Scientist: What surface of the target does this minibinder cover?

Colleague: The target is a CoA pyrophosphatase from Trueperaceae, possibly just one domain of it. The binder lays a short strand along an exposed target strand and rests a helix on the neighbouring patch of nonpolar side chains and arginines. All the structures and shifts in binding here come from computation, with none measured.

Scientist: The target sequence is: MHQVTSPFNYQELKANLETRQRETMTIDEFRPAAVLVPLLKKESGYELLFTVRSSQLRSHAGQISFPGGRLDEGETIIDAACRETFEEIGISIDRQHILGFLDDHPSPARYIVTPVLALVSWPQPLCVNHCEVDEVFTVPLETLLQLEPRAEDRELRNYKRKLHYYDYQGYSIWGLTGNVVKNFLDVWRQVHE

The starting binder is: GHLTIDLEPYRKSDEPFTDAELLEALQNKVSELKEKQPEERYQKFYKTMIDFLIEFSDYIKSQ

The predicted pose of the binder on its target:
């Protein structure tokens, strides 16, 4: 396993994302959405920021996700990711520090989600919109890289698949969000191996 | 890679799909995708999409 303590070179990560042939998709009846994958730069190392969806919302209450939402008319993916992040948690994104896109991921809410990876200036004051977000937490990147995600077999109508969970301090990151984390970690490893 | 999931061959009217119509369309699309023989480089992507469509169908049924 490669050490995460090597100096971070975001320029190589950005270059990798620019040349990488990311996976894209379109599904009838699904609409575009964006999430921001916020990579926080701290003196102790890098961390990823996550939100916990408000327990008062009708769908997906309590699920762990990246900040984001659907695109408004006329928005780009980056526009939506930045706008939703500010609306939900009050964090401003410097467009010059957007590193690129990860693969598209479909959501049961009928969205095709495009994750936008961004290096986020830290610290910033949070302004959490508690109508949408119960809390914000972070996970050290080094921890995610060292974790062996927990696998659970799921069988449905003679169809088998594995679900993967990133467990951290009582939080359980899985589903679409877990898939995005895996996608990011794979890219990170390609750059820093 | 790029994958388009087109449900129009299974649409029965100009109205949005009802849940029952969407379930039927998804089931037909899953069968269609399982019959395709994609190149090896796309097999994992196709499997991931088929898995999602099956799970989405079950999510709709459970609502």
């Amino acid at each position: 396993m490669h050490q995460v303590t090597s100096p971070f070179n975001y320029q190589e990560l950005k270059a990798n994302l620019e040349t990488r042939q990311r996976e894209t998709m379109t599904i009838d009846e699904f609409r575009p959405a964006a999430v921001l994958v916020p990579l926080l730069k701290k003196e102790s190392g890098y961390e990823l920021l996550f939100t916990v969806r408000s327990s008062q919302l009708r769908s997906h209450a309590g699920q762990i996700s990246f900040p984001g939402g659907r695109l408004d008319e006329g928005e780009t993916i980056i526009d939506a990711a930045c706008r939703e992040t500010f609306e939900e948690i009050g964090i401003s994104i410097d467009r010059q520090h957007i590193l690129g896109f990860l693969d598209d991921h479909p959501s049961p809410a009928r969205y095709i989600v495009t994750p936008v990876l961004a290096l986020v200036s830290w610290p910033q004051p949070l302004c959490v919109n508690h109508c949408e977000v119960d809390e914000v937490f972070t996970v050290p990147l080094e921890t995610l890289l060292q974790l062996e995600p927990r696998a659970e077999d799921r069988e449905l109508r003679n169809y088998k698949r594995k679900l993967h969970y990133y467990d951290y301090q009582g939080y359980s990151i899985w589903g679409l969000t877990g898939n995005v984390v895996k996608n990011f970690l794979d890219v990170w490893r390609q750059v820093h191996e | 890679g790029h994958l388009t999931i087109d449900l129009e061959p299974y649409r029965k009217s100009d109205e949005p799909f009802t849940d029952a119509e969407l379930l039927e369309a998804l089931q037909n699309k899953v069968s269609e995708l399982k019959e395709k023989q994609p190149e090896e480089r796309y097999q994992k992507f196709y499997k991931t999409m088929i898995d999602f469509l099956i799970e989405f169908s079950d999510y709709i049924k459970s609502q």

What do Gly1Gln and His2Phe do at the start of the binder's strand?

Colleague: The modelled interaction stays about the same. Gln1 keeps the backbone hydrogen bond to the target's Thr24, which needs no particular side chain. Phe2 still rests against Thr24 but loses histidine's hydrogen bond to it and the contact with the target's Met25. The starting binder remains the working design.

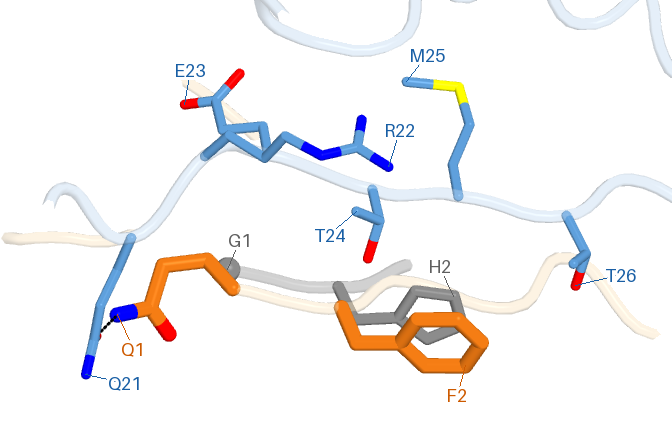
Gly1Gln and His2Phe beside target residues Gln21 to Thr26, with old side chains gray, new ones orange and the target's residues blue. Throughout, dashed lines are the polar contacts of just the one model drawn; the text follows the consensus of the predictions, so the two can differ.

Scientist: And Gly1Arg with Asp6Ser, in the loop after that strand?

Colleague: Predicted binding is essentially unchanged, so neither is kept. Arg1 adds a backbone hydrogen bond to the target's Arg22, and Ser6 removes a negative charge close to the target's Asp28. That repulsion may cost little, although the binder's Asp58 also loses contact with the target's Leu156.

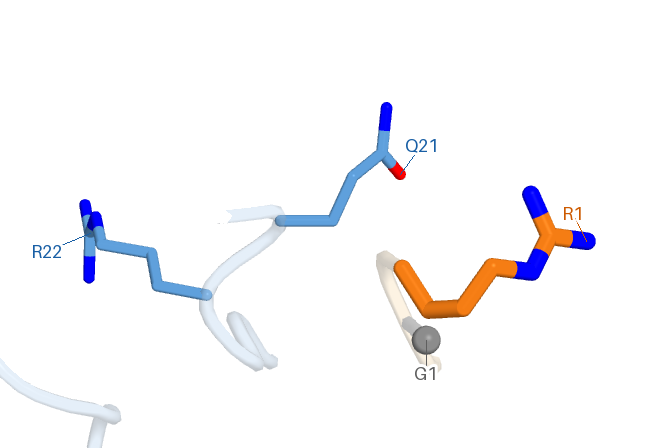
Gly1Arg near the target's Gln21 and Arg22.

Scientist: What about Gly1Arg with Phe45Trp, in the binder's second helix?

Colleague: The modelled interface holds level, and the working design stands. Arg1 now forms a salt bridge with the target's Glu23, while Trp45 covers the target's Glu23 and Met25 as phenylalanine does. Exposed salt bridges compete with water, which may explain why this one brings no evident gain.

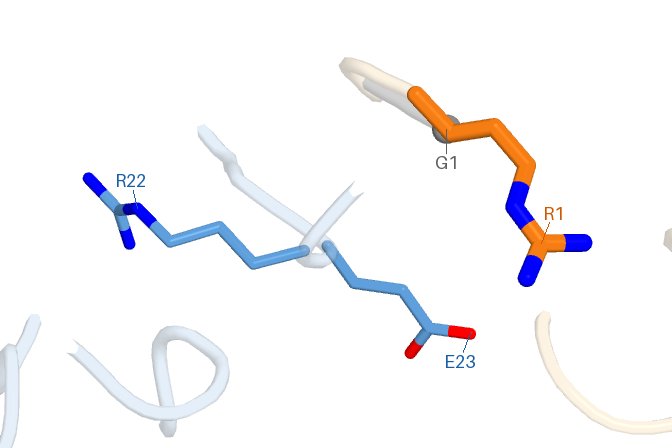
Gly1Arg with the target's Arg22 and Glu23.

Scientist: How do Leu3Gln and Asp6Ala fare?

Colleague: The binder is less likely to bind, by the model, and both are dropped. Leu3 normally pairs through its backbone with the target's Thr24 and Thr26, but this variant has no reliable placement. Glutamine could make the same bonds, so leucine's nonpolar side chain may help support the strand, though Ala6 could also be responsible.

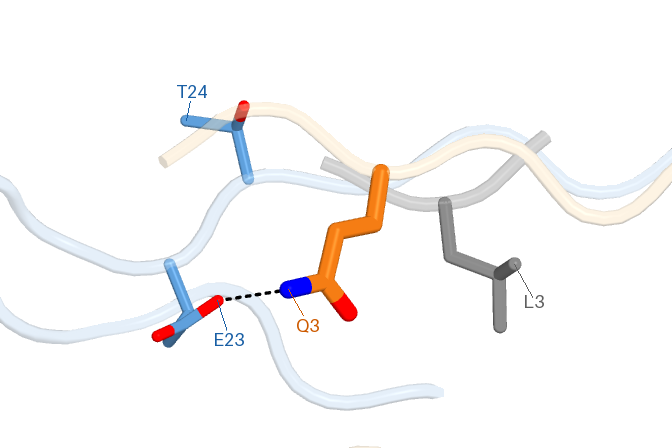
Leu3Gln near the target's Glu23 and Thr24.

Scientist: What happens with Leu7His in the loop and Asp51Asn in the second helix?

Colleague: The modelled interaction gets weaker, so the pair is set aside. Leu7 lies against the target's Asp28 and bonds to it through the backbone, while Asp51 hydrogen-bonds to the target's Tyr159. The variant docks differently, with His7 at the target's His60 and Trp174 and Asn51 lacking a consistent partner. Either lost contact might help hold the original placement.

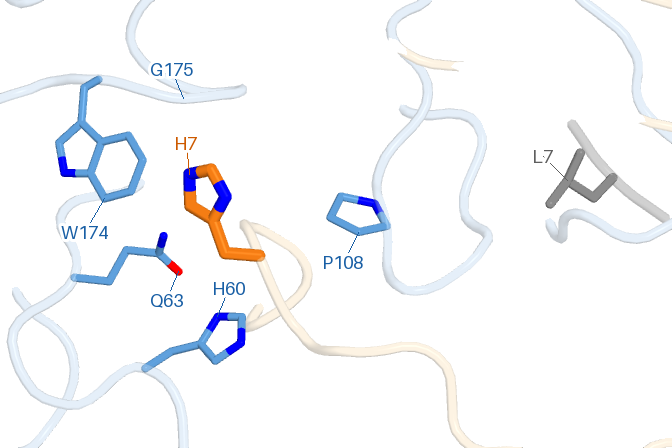
Leu7His, with the old binder overlaid on the new pose, among the target's His60, Gln63, Pro108, Trp174 and Gly175.

Scientist: And Glu8Asp in the loop, with Tyr59Phe in the second helix?

Colleague: There is no real difference in predicted binding, and neither carries forward. Asp8 loses a backbone hydrogen bond to the target's Asp28 and still puts a like charge beside it. Phe59 meets the target's Pro108 as tyrosine does, suggesting the hydroxyl is dispensable.

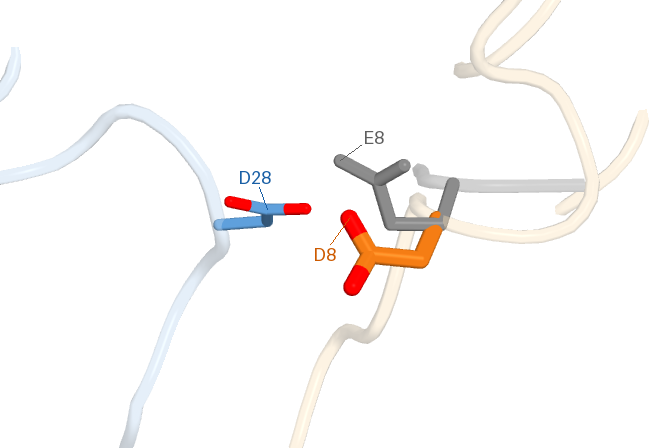
Glu8Asp beside the target's Asp28.

Scientist: What about Arg11Lys in the loop and Phe52Val in the second helix?

Colleague: This variant is predicted to bind much more tightly and becomes the working design. Lys11 preserves arginine's salt bridge to the target's Glu29. Phe52 spans the target's Phe30, Pro106, Ser107 and Pro108, whereas Val52 touches only Pro106. The binder shifts, its His2 gains a hydrogen bond to the target's Thr26, and the backbone of its Phe17 bonds to the target's Glu29 and Arg110. Two like-charge contacts also disappear. Perhaps the smaller side chain lets the helix settle better, but the trial does not separate the two changes.

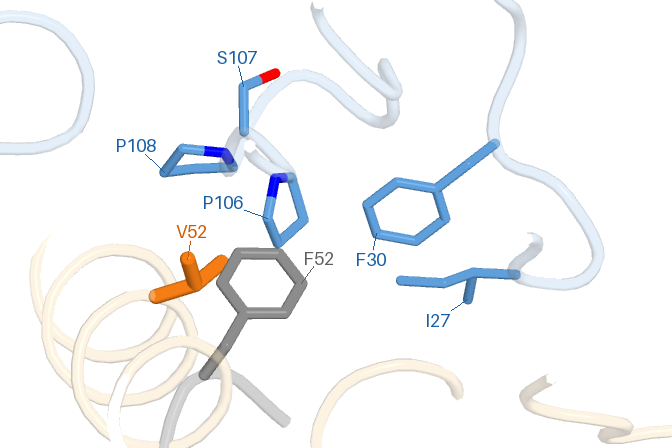
Phe52Val with the target's Ile27, Phe30, Pro106, Ser107 and Pro108.

Scientist: On that new background, what do Phe45Leu and Tyr59Phe do?

Colleague: The modelled interaction is about as strong as before, and the working design stays. Leu45 gives up the ring's contacts with the target's Glu23 and Met25. Tyr59 now sits against the target's His60, and Phe59 extends that to Pro108 and Ala109. The effects may cancel, or both may be minor.

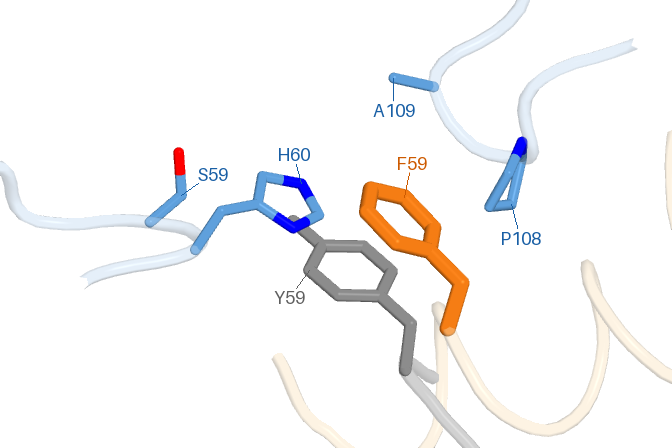
Tyr59Phe with the target's Ser59, His60, Pro108 and Ala109.

Scientist: And Leu7Ala with Ser31Pro, in the first helix?

Colleague: The modelled interface deteriorates sharply, and both are discarded. The binder sits differently: Ala7 has no lasting hold on the target's Asp28, and Pro31 only grazes the target's Arg157, where serine hydrogen-bonds to Tyr159. Proline lacks the amide hydrogen a helix needs and may distort it. Still, both trials replacing Leu7 alter the docking, so leucine may matter too.

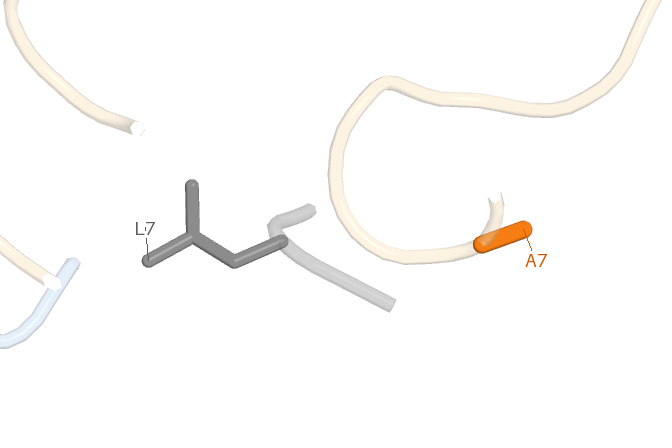
Leu7Ala, with the old binder overlaid on the new pose and no target residue near enough to draw.

Scientist: How about Phe45Glu and Asp58Gly, both in the second helix?

Colleague: The binder is predicted to bind far more weakly, so neither is retained. Glu45 loses phenylalanine's contacts, and Gly58 removes a salt bridge to the target's Arg154. The binder shifts, and its Ile5 loses a backbone bond to the target's Asp28. Since Leu45 also loses the ring's contacts without evident harm, likelier causes are an acid near the target's Glu23, the missing bridge, or glycine loosening the helix.

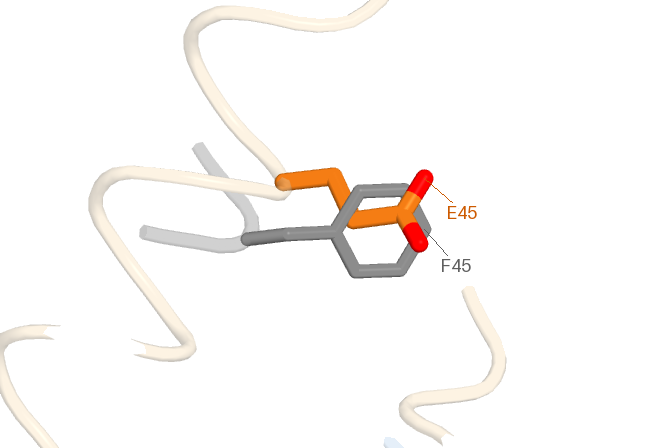
Phe45Glu, with the old binder overlaid on the new pose and no target residue within drawing range.

Scientist: What comes of Gly1Leu with Leu22Ile, in the first helix?

Colleague: The modelled interaction gets much weaker, and the working design is kept. Leu1 adds contacts with the target's Gln21 and Arg22, and Ile22 still meets the target's Phe30 and Arg110. The binder shifts, however, and its Asn28 loses a hydrogen bond to the target's Arg157. Isoleucine branches close to the backbone and may fit this helix poorly, but the contacts leave so large a drop unexplained.

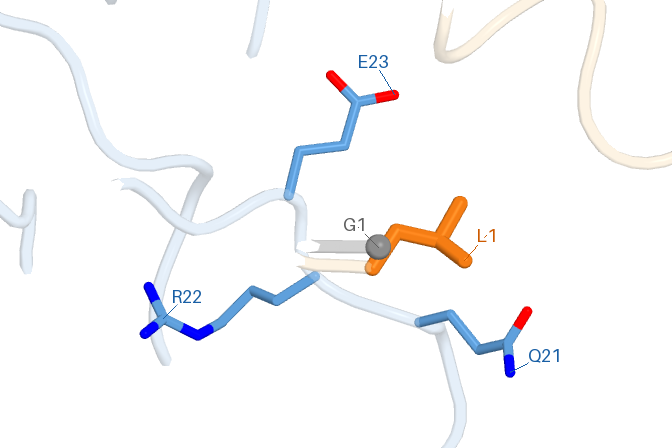
Gly1Leu near the target's Gln21, Arg22 and Glu23.

Scientist: And Leu53Val with Glu55Thr, in the second helix?

Colleague: The model makes this binder less likely to bind, and the pair is dropped. Position 53 only brushes the target's Leu156 either way, while Thr55 contacts the target's Pro108 instead of Gly175. Both new residues are shorter and less inclined to form helices, so the cost may lie within the binder.

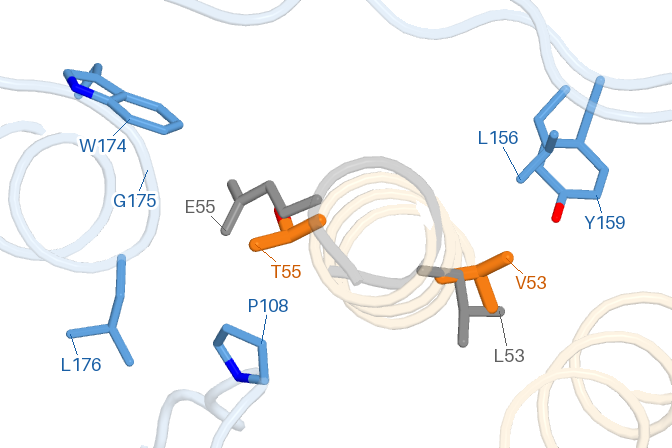
Leu53Val and Glu55Thr with the target's Pro108, Leu156, Tyr159, Trp174, Gly175 and Leu176.

Scientist: What do Phe45Asn and Ile50Glu do in that same helix?

Colleague: The modelled interface improves, making this the working design. Asn45 keeps contact with the target's Met25 and adds a hydrogen bond to the backbone of the target's Thr24, which phenylalanine's side chain cannot offer. Glu50 lies against the target's Tyr159 and Arg161 as isoleucine does. Its charge may suit the arginine, although no salt bridge appears. Either change could account for the gain.

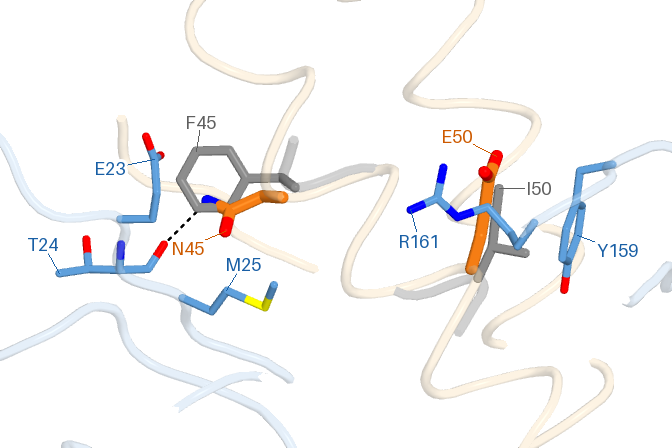
Phe45Asn and Ile50Glu with the target's Glu23, Thr24, Met25, Tyr159 and Arg161.

Scientist: What about Leu22Tyr and Glu24Met, in the first helix?

Colleague: Binding becomes far less likely, by the model, so neither stays. Tyr22 keeps leucine's contacts with the target's Phe30 and Arg110 and adds a hydrogen bond to the backbone of the target's Asp28. Binder position 24 hardly reaches the target's Arg157 before or after. Elsewhere, the binder's Leu26, Thr48 and Ile54 lose packing. Position 22 may need leucine's shape, though the lost charge at 24 could contribute.

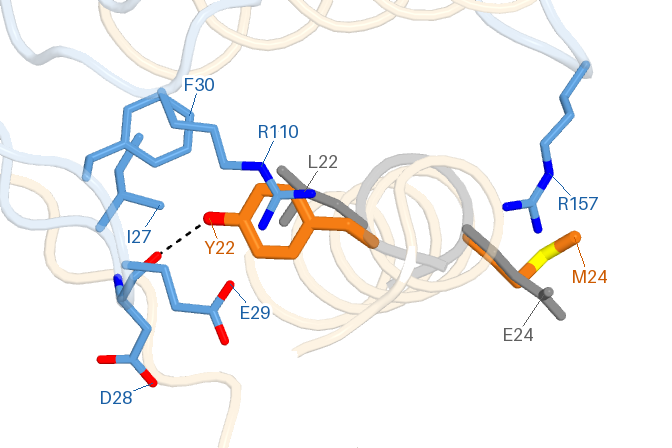
Leu22Tyr and Glu24Met with the target's Ile27, Asp28, Glu29, Phe30, Arg110 and Arg157.

Scientist: And His2Glu with Asn45Asp?

Colleague: The modelled interaction gets weaker, and both are left behind. His2 hydrogen-bonds to the target's Thr24 and Thr26 and touches Met25, whereas Glu2 scarcely reaches Thr24. Asp45 loses asparagine's contacts, and its carboxylate cannot donate a hydrogen bond. Phenylalanine appears tolerated at both positions, so negative charge near the target's Glu23 may matter more than the missing bonds.

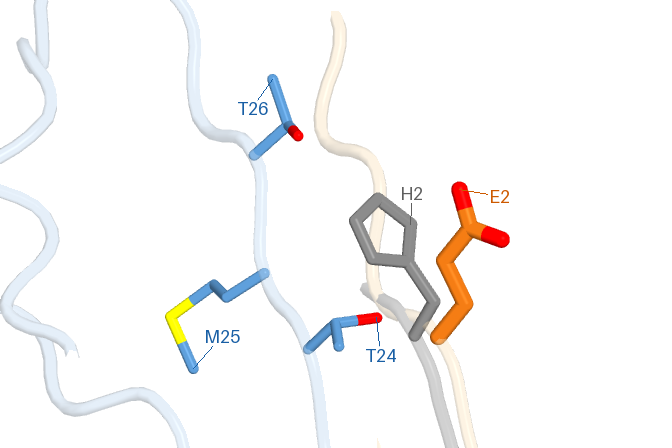
His2Glu beside the target's Thr24, Met25 and Thr26.

Scientist: How do Thr4Pro, in the strand, and Leu53Lys fare?

Colleague: The variant is predicted to bind much more weakly and is not kept. It has no dependable docking position, although Thr4 only skims the target's Thr26, and Leu53 the target's Leu156 and Tyr159. The damage may be structural: proline can disrupt a strand, and lysine may put a charge into the binder's core.

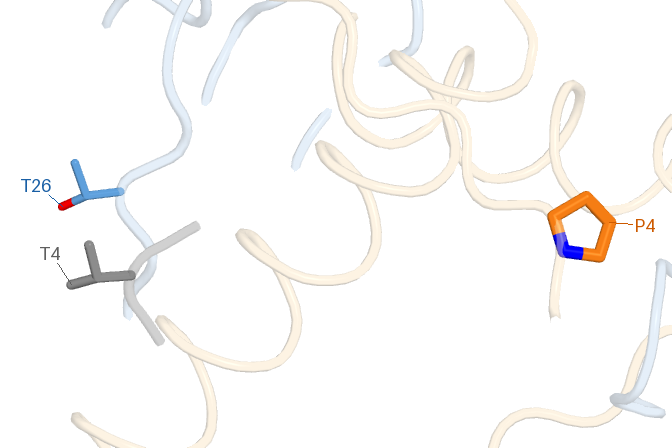
Thr4Pro near the target's Thr26, with the variant overlaid on the earlier design's pose.

Scientist: What about Leu3Tyr and Asn45Phe?

Colleague: The modelled interface is much the same, so the working design stands. Tyr3 preserves the backbone pairing with the target's Thr24 and Thr26, and adds packing and a hydrogen bond to Glu23. Phe45 touches the target's Met25 but loses asparagine's hydrogen bond. Tyrosine may offset that loss, or asparagine may matter less than Glu50.

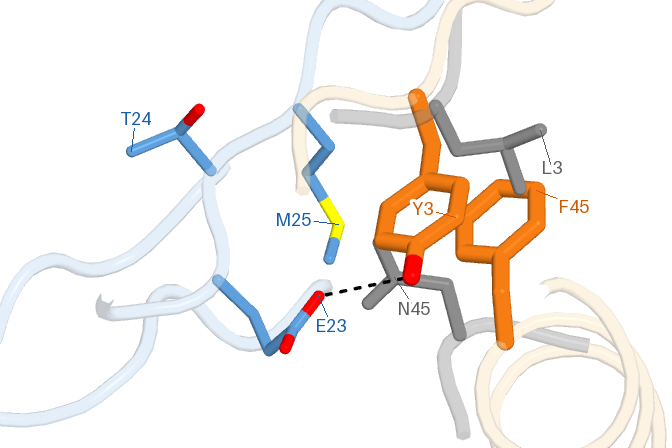
Leu3Tyr and Asn45Phe with the target's Glu23, Thr24 and Met25.

Scientist: Which design comes out best overall?

Colleague: The one carrying Arg11Lys, Phe45Asn, Ile50Glu and Phe52Val. It is predicted to bind far more tightly than the starting binder, with a confidently modelled interface.

Its sequence is: GHLTIDLEPYKKSDEPFTDAELLEALQNKVSELKEKQPEERYQKNYKTMEDVLIEFSDYIKSQ

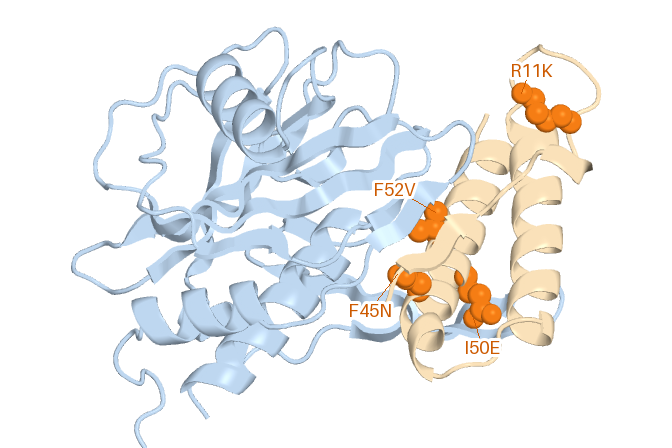
The whole final complex, with the target pale blue, the binder pale orange and side chains that differ from the start shown as orange spheres.

Scientist: So what does this target want from a binder?

Colleague: The predictions favor a strand whose residues 1, 3 and 5 pair with the target's backbone from Thr24 to Asp28, with a bulky side chain at 3. They favor keeping the binder's Leu7 against the target's Asp28, and its Leu22 against the target's Phe30 and Arg110.

Along the second helix, the favored design has a small nonpolar residue at 52 over the target's Pro106, and Met49 and Ile54 covering the nonpolar patches around the target's Ile27 and Leu156. Acids at binder positions 50, 51 and 58 face the target's Arg161 and Arg154, while position 45 takes an uncharged residue beside the target's Met25.

The predictions argue against acids at binder positions 2 and 45, proline in the strand or first helix, glycine at 58, and replacing Leu53. Since the changes come in pairs, each of these preferences is an inference.